# Designing a minibinder against a bacterial acyltransferase

The target is a bacterial acyltransferase, possibly a single domain of the full enzyme. The site is a strand and its flanking loops near the C-terminal end of this sequence, where a 69-residue minibinder docks. All structures and binding effects here are computed, and none have been measured.

Target sequence: MKKIFFLISKVIIPLFYSQKYLTGRWFQYPNVEGYKWCWKAVFLQKILGKNRKVPWPISGQIVVGNKDNIHFDINDLNNFQHYGCYFQNYRGNITLGKGTYIAPNVGIITENHDLLNLDLHQKAQDVVIGEQCWIGMN

Starting binder: GHPPPYPVVLTYPKDVENALYVINVGGVLFSFNSPDEVTEFLYENYEVLEERREPEEKRIRLSFIVRRR

Modelled complex:
């Protein structure tokens, strides 16, 4: 049963998600967790359009401003499977070091909306998080 | 006794003009406005056993092995 699920998923899931993100530890048999995440997300994400442009499986309760402005190790897809996170990266870039965990309900903000700035153009501040950081709400 | 050493690794883009940098040292998070501040902080507050700077095409991988004094 588990092996059949893996083989079917390996054929079908690449129709919805970029193959780049379907490699790594979550997708290597006997680990089927990556494909489980894809099946949980695919209807809302690809059929109903919530986060449609994001080429990896992502929870409908997580927001990524710009899919091209977040950089992370493919083995860390777990960070996009829970809830409540807001990656505000419409113009600024977020880099997540290998093995870093982003807990539920965390906001990572790259654009300052509330500060007075004498510059006529608001400038984004990138966020670079190192390896093995636990970013939580506590 | 000697506490175990901690790896500290930060991979960052070469051409970033304005960024917040976050590192984990022994389970505690610290933030800085430049990679140079990261280096200065570690040398000021820890025993630095190893430092490596590995340039990549568009990024630099800065890594340390540190130990509490």
């Amino acid at each position: 049963m588990k092996k059949i699920f893996f083989l079917i998923s390996k054929v079908i899931i690449p129709l919805f998600y970029s193959q780049k993100y379907l490699t790594g530890r979550w997708f290597q048999y006997p680990n089927v967790e990556g494909y489980k995440w894809c099946w949980k997300a695919v209807f809302l994400q690809k059929i109903l359009g919530k986060n449609r442009k994001v080429p990896w499986p992502i929870s409908g309760q997580i927001v990524v401003g710009n899919k091209d402005n977040i950089h992370f190790d493919i083995n860390d897809l777990n960070n996009f499977q829970h809830y409540g996170c807001y990656f505000q990266n419409y113009r600024g870039n977020i880099t997540l070091g290998k093995g870093t965990y982003i807990a539920p309900n965390v906001g990572i903000i790259t654009e300052n909306h509330d500060l007075l700035n004498l510059d006529l153009h608001q400038k984004a501040q990138d966020v670079v998080i190192g390896e093995q950081c636990w970013i939580g709400m506590n | 006794g000697h506490p175990p050493p901690y790896p500290v690794v930060l991979t960052y883009p070469k051409d970033v003009e304005n960024a917040l940098y976050v590192i984990n040292v022994g389970g505690v998070l610290f933030s800085f406005n430049s990679p140079d501040e990261v280096t200065e902080f570690l040398y000021e507050n820890y025993e630095v056993l190893e430092e490596r700077r590995e340039p990549e095409e568009k990024r630099i991988r800065l890594s340390f092995i540190v130990r509490r004094r």

In the starting model, binder strand 2 runs alongside the target strand, with Asn18, Leu20 and Val22 making backbone hydrogen bonds to target Asp126, Val128 and Gly130. Binder Leu10, Tyr12 and Tyr21 gather around target Val128. Each step modifies the working design, meaning the best so far.

## Step 1: Arg61→Tyr

Binder Arg61, on strand 5, forms a salt bridge with target Glu131. With tyrosine there, predicted binding is essentially unchanged, so arginine stays. The ring only grazes Glu131, while binder Asn18 gains a hydrogen bond to target Gln125. The salt bridge appears dispensable.

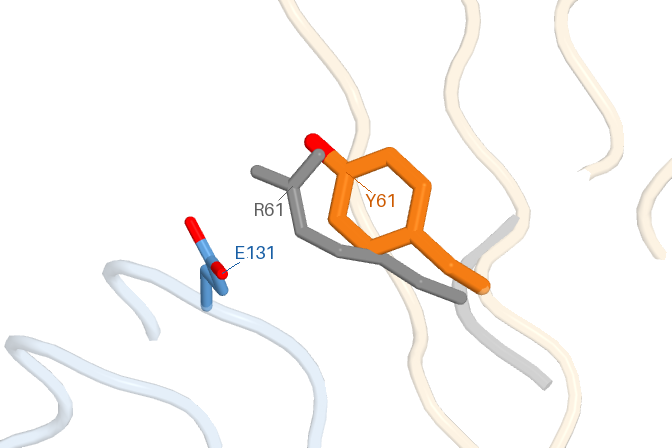
Arg61→Tyr beside target Glu131, with the old side chain in gray, the new one in orange and target residues in blue. The close-ups each come from a single predicted structure, whose polar contacts are dashed; the text counts only contacts that most of the models share.

## Step 2: Leu29→Phe

Binder Leu29, on strand 3, rests against target Cys133. Phenylalanine is disfavored by the calculation. It keeps that contact and reaches target Trp134, and the Asn18 bond to Gln125 appears again. These gains don't explain the result, though a rigid ring may fit less comfortably than leucine.

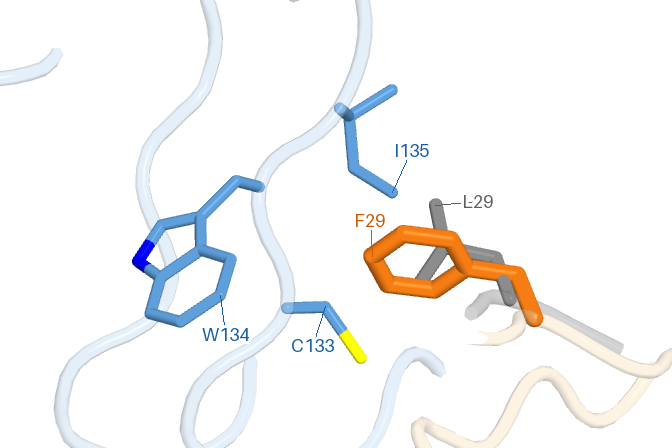
Leu29→Phe with target Cys133, Trp134 and Ile135.

## Step 3: Arg61→Lys

Lysine now replaces the binder arginine that pairs with target Glu131. This variant is a better predicted binder and becomes the working design. Lys61 hardly reaches Glu131, and binder Leu10 loses its packing against target Val128, so the contacts don't account for the gain. Since tyrosine was neutral, simply removing arginine seems insufficient; a slimmer, positively charged side chain may suit the position.

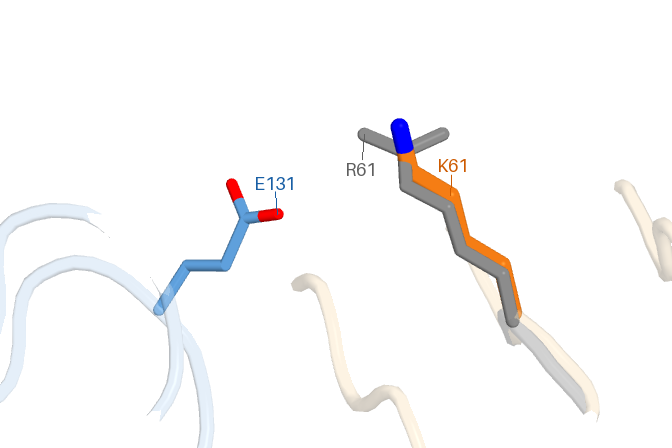
Arg61→Lys near target Glu131.

## Step 4: Val22→Ala

Binder Val22, on strand 2, makes backbone hydrogen bonds with target Val128 and Gly130 and packs against Ile129. Alanine is predicted to destabilize the complex. Those contacts survive, and binder Asn24 and Leu29 even pick up target Trp134 and Ile135, respectively. Alanine probably buries less surface against Ile129, and it is a weaker strand former than β-branched valine.

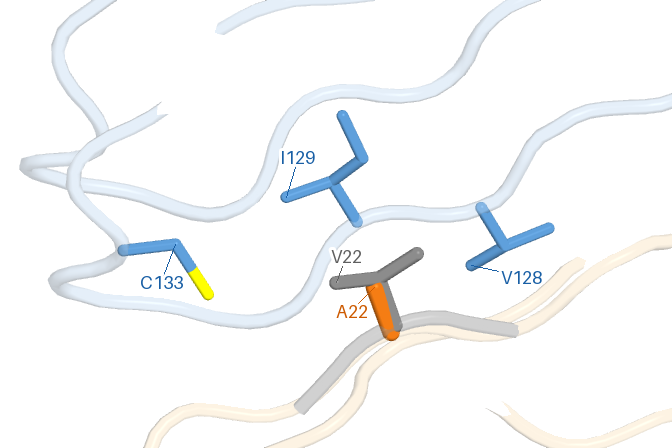
Val22→Ala with target Val128, Ile129 and Cys133.

## Step 5: Glu56→Gly, Lys61→Arg and Ile65→Val

Binder Glu56, in a loop, and Ile65, on strand 5, have no persistent target contact, while Lys61 brushes target Glu131. The combination is a poorer predicted binder. Arg61 restores the salt bridge, and the other two positions still make no lasting contact. The loss agrees with lysine's advantage in step 3, but the other substitutions could contribute.

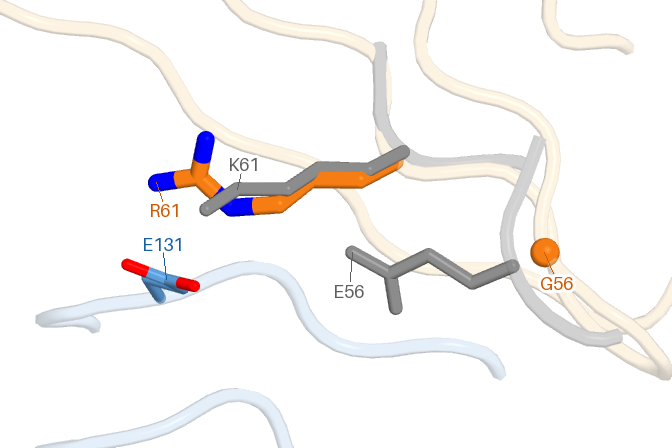
Lys61→Arg and Glu56→Gly, with target Glu131.

## Step 6: Tyr43→Lys

Binder Tyr43 sits on helix 1, without any regular target contact. The calculation strongly disfavors lysine, and no reliable bound arrangement emerges. Interface contacts offer no explanation. The aromatic ring may support the binder's own fold in a way that a charged chain cannot.

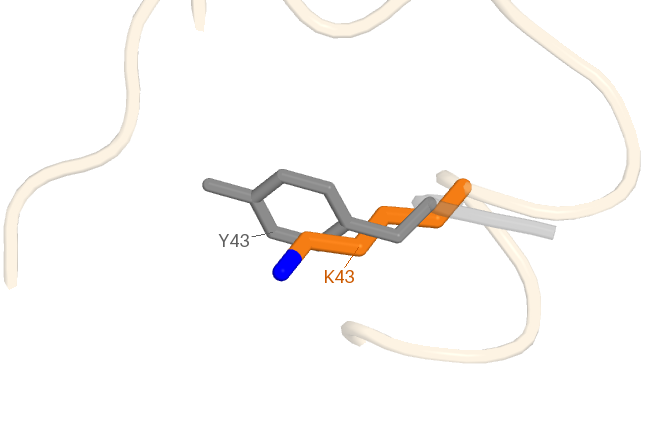
Tyr43→Lys laid onto the earlier design's pose, with no target residue close enough to draw.

## Step 7: Ile23→Arg

Binder Ile23 lies on strand 2 and only skims target Cys133. Arginine makes a far poorer predicted binder. Its docking is too uncertain to assign contacts. A compact, β-branched hydrophobic residue may be needed to hold this pairing strand in shape.

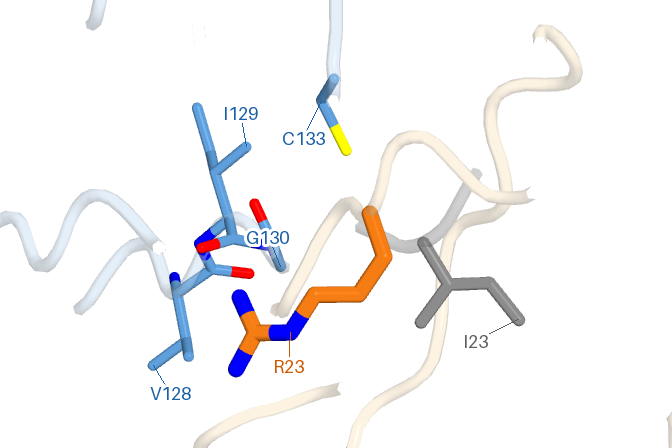
Ile23→Arg laid onto the earlier pose, with target Val128, Ile129, Gly130 and Cys133.

## Step 8: Thr11→Ser, Asn18→Glu and Asn24→Ser

Binder Thr11, on strand 1, lightly touches target Thr95 and Val128. On strand 2, Asn18 hydrogen bonds to the target's Ala124 backbone, packs against Gln125 and pairs backbones with Asp126. Asn24 hydrogen bonds to the target's Gln132 backbone and lies against Gln132 and Cys133.

Together the substitutions are predicted to destabilize the complex severely, leaving no dependable model of it. Glutamate lacks asparagine's side-chain hydrogen-bond donor and serine has less reach, so both ends of the strand may lose their grip. No single substitution can be blamed.

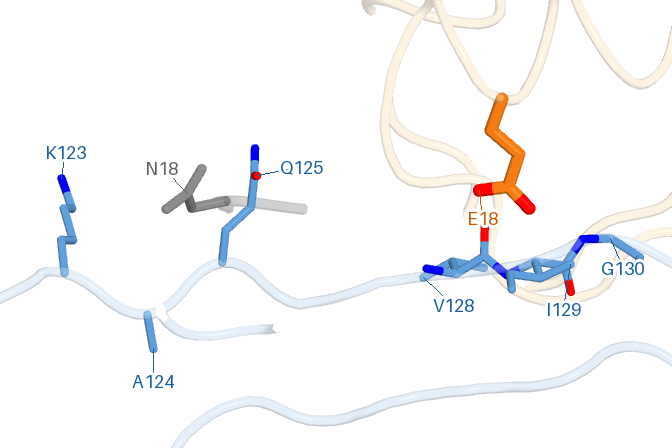
Asn18→Glu laid onto the earlier pose, with target residues including Lys123, Ala124 and Gln125.

## Step 9: Val9→Ser

Binder Val9, on strand 1, packs against target Glu131 and shares a backbone hydrogen bond with it. Serine is disfavored by the calculation. Both interactions persist, and binder Leu10 regains its packing on target Val128. The cost may lie in serine's weaker strand preference and smaller nonpolar surface.

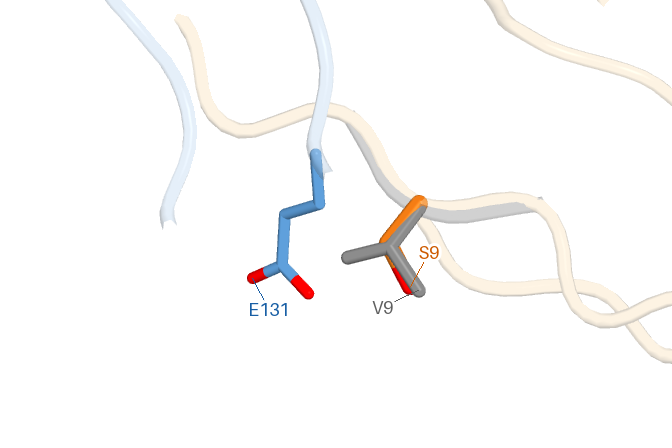
Val9→Ser beside target Glu131.

## Step 10: Arg59→Lys

Binder Arg59, on strand 5, makes only glancing contact with target His71 in the working design. The calculation is indifferent to lysine, so arginine remains. Lys59 has no lasting target contact, and binder Tyr12 loses its packing against target Val128. Arginine was probably contributing little here.

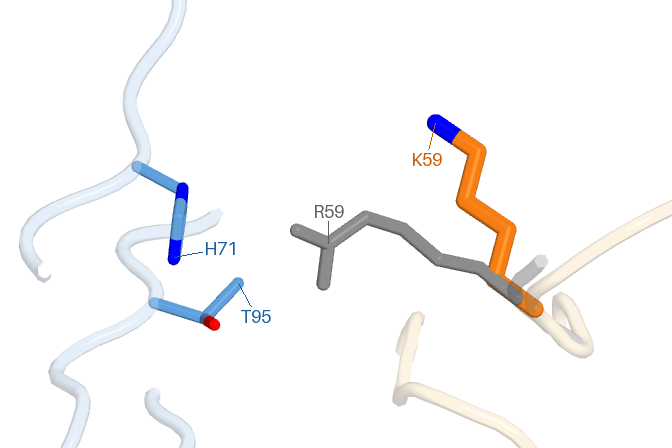
Arg59→Lys near target His71 and Thr95.

## Step 11: Leu10→Phe, Asn18→Glu and Ala19→Val

Binder Leu10, on strand 1, brushes target Val128, Ile129 and Gly130. On strand 2, Asn18 holds target Ala124 through Asp126, and Ala19 sits against Asp126. The triple variant is a much poorer predicted binder and cannot be placed with confidence. Asn18→Glu is shared with step 8 and brings negative charge near Asp126, making it a suspect. It is never tested alone, however, and the two enlarged neighbours could also crowd the site.

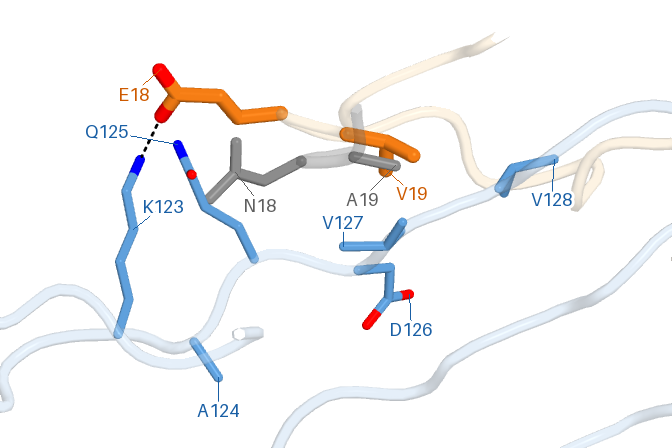
Asn18→Glu and Ala19→Val laid onto the earlier pose, with target Lys123 through Val128.

## Step 12: Val16→Thr

Binder Val16, in the loop before strand 2, leans on target Asp126. Threonine is predicted to stabilize the complex and joins Lys61 in the working design. It touches Asp126 only faintly. Threonine keeps valine's branched shape but swaps a methyl for a hydroxyl, which plausibly suits a loop beside a carboxylate, although no new hydrogen bond to the target appears.

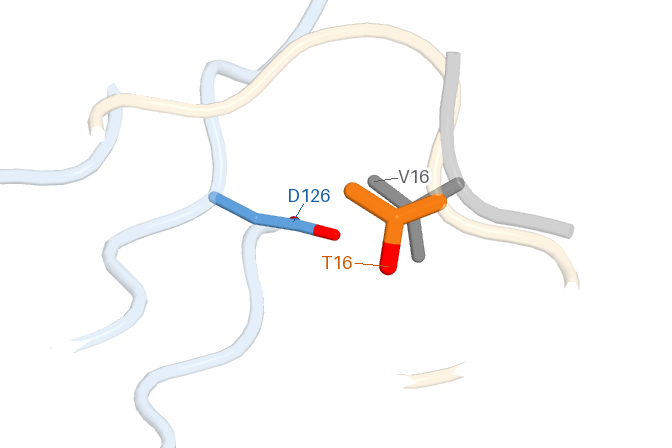
Val16→Thr beside target Asp126.

## Step 13: Leu20→Val

Binder Leu20, on strand 2, makes backbone hydrogen bonds with target Asp126 and Val128. Valine leaves predicted binding about level and is not adopted. It retains the bonds and adds packing against target Val127. This position seems to work mainly through its backbone.

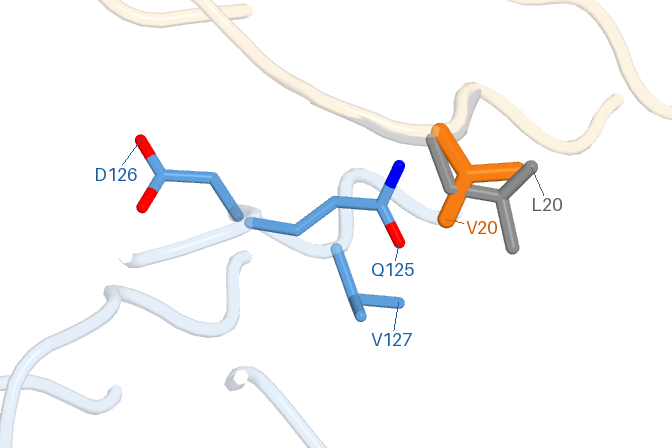
Leu20→Val with target Gln125, Asp126 and Val127.

## Step 14: Ile23→Trp

Tryptophan replaces the binder isoleucine that grazes target Cys133. The calculation disfavors it heavily, and again yields no trustworthy docking. With arginine faring similarly, charge alone cannot be the explanation. Both replacements are larger and lack β-branching, which suggests a requirement of size or shape.

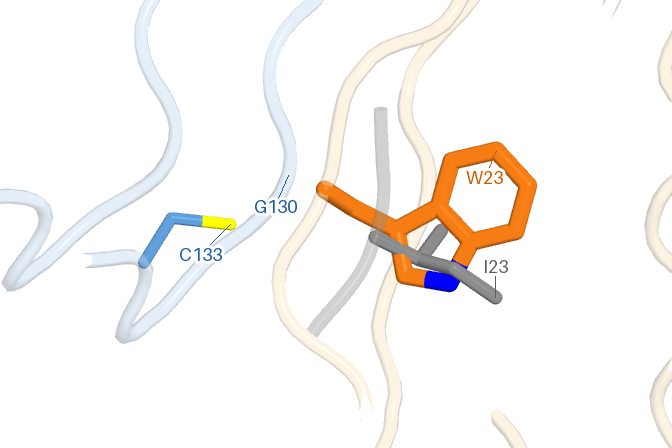
Ile23→Trp laid onto the earlier pose, with target Gly130 and Cys133.

## Step 15: Glu17→Leu

Binder Glu17 is a loop residue with no consistent target contact. Leucine is neither favored nor disfavored by the calculation, so glutamate stays. The new side chain also fails to engage the target, which probably explains why losing the charge matters so little.

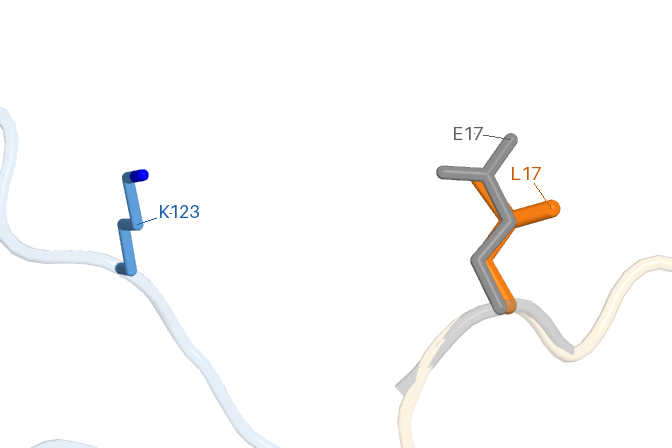
Glu17→Leu near target Lys123.

## Step 16: Leu20→Ile

Isoleucine replaces binder Leu20, whose backbone pairs with target Asp126 and Val128. The result is a comparable predicted binder, and leucine is retained. Ile20 preserves the pairing and packs against target Gln125. As with valine, the added contact brings no clear benefit, so these aliphatic residues look interchangeable here.

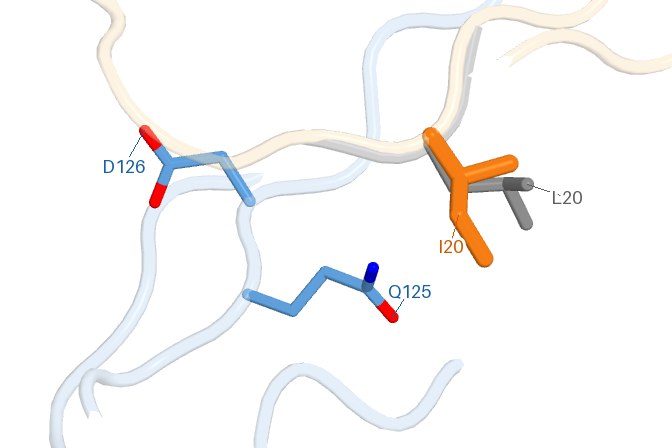
Leu20→Ile with target Gln125 and Asp126.

## Step 17: Pro7→Arg, Val28→Glu and Arg59→Trp

Binder Pro7, Val28 and Arg59 lie on strands 1, 3 and 5, and none now holds a stable target contact. The trio is favored by the calculation and is carried forward. Trp59 packs against target His71 and Thr95, while Arg7 and Glu28 form no lasting contact. A broad indole may cover that patch better than flexible arginine or lysine. Still, the other substitutions could help through the binder's fold, so the gain belongs to the set.

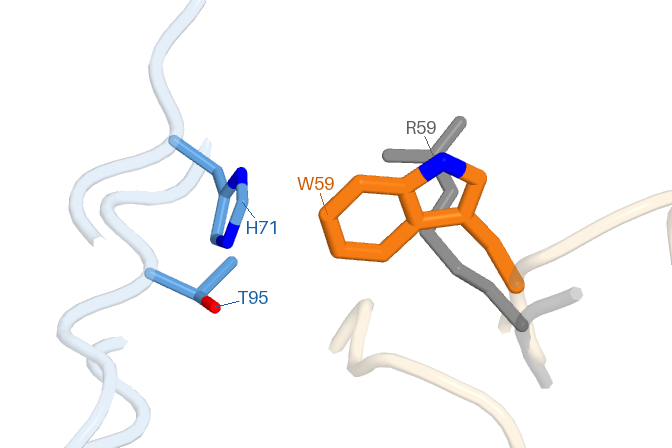
Arg59→Trp with target His71 and Thr95.

## The final design

The best design comes from step 17 and carries Pro7→Arg, Val16→Thr, Val28→Glu, Arg59→Trp and Arg61→Lys. It is a far better predicted binder than the start, with a confidently modelled interface.

Final binder: GHPPPYRVVLTYPKDTENALYVINVGGELFSFNSPDEVTEFLYENYEVLEERREPEEKWIKLSFIVRRR

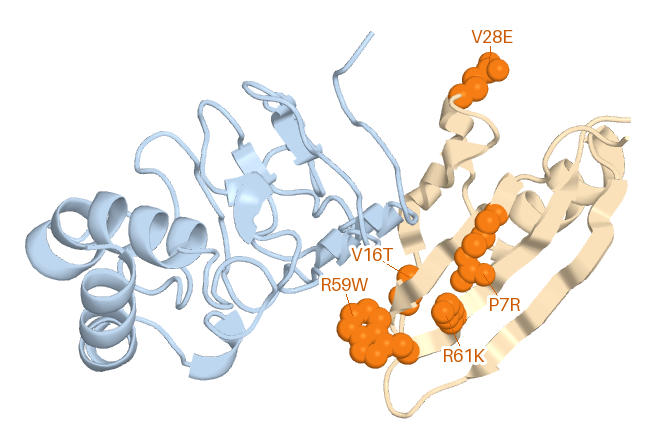
The whole final complex, with the target in pale blue, the binder in pale orange and side chains that differ from the start as orange spheres.

## What this target wants from a binder

The predictions favor a strand that pairs with target Asp126, Val128 and Gly130 through binder positions 18, 20 and 22, with position 9 bonding to Glu131. Valine is preferred to the smaller residues tried at 9 and 22, while 20 accepts leucine, valine or isoleucine. Binder Asn18 and Asn24 secure the strand's ends and look worth keeping, though they are only changed in combinations. Binder Leu10, Tyr12 and Tyr21 cover target Val128, and leucine beats phenylalanine at 29, beside Cys133.

Around that core, the predictions favor threonine at binder position 16, lysine at 61, and tryptophan at 59 in company with Arg7 and Glu28. They argue against bulky replacements for binder Ile23 and against lysine in place of Tyr43, although neither residue makes much target contact. They also give little reason to chase a salt bridge to target Glu131, or to assume that an extra contact means stronger predicted binding.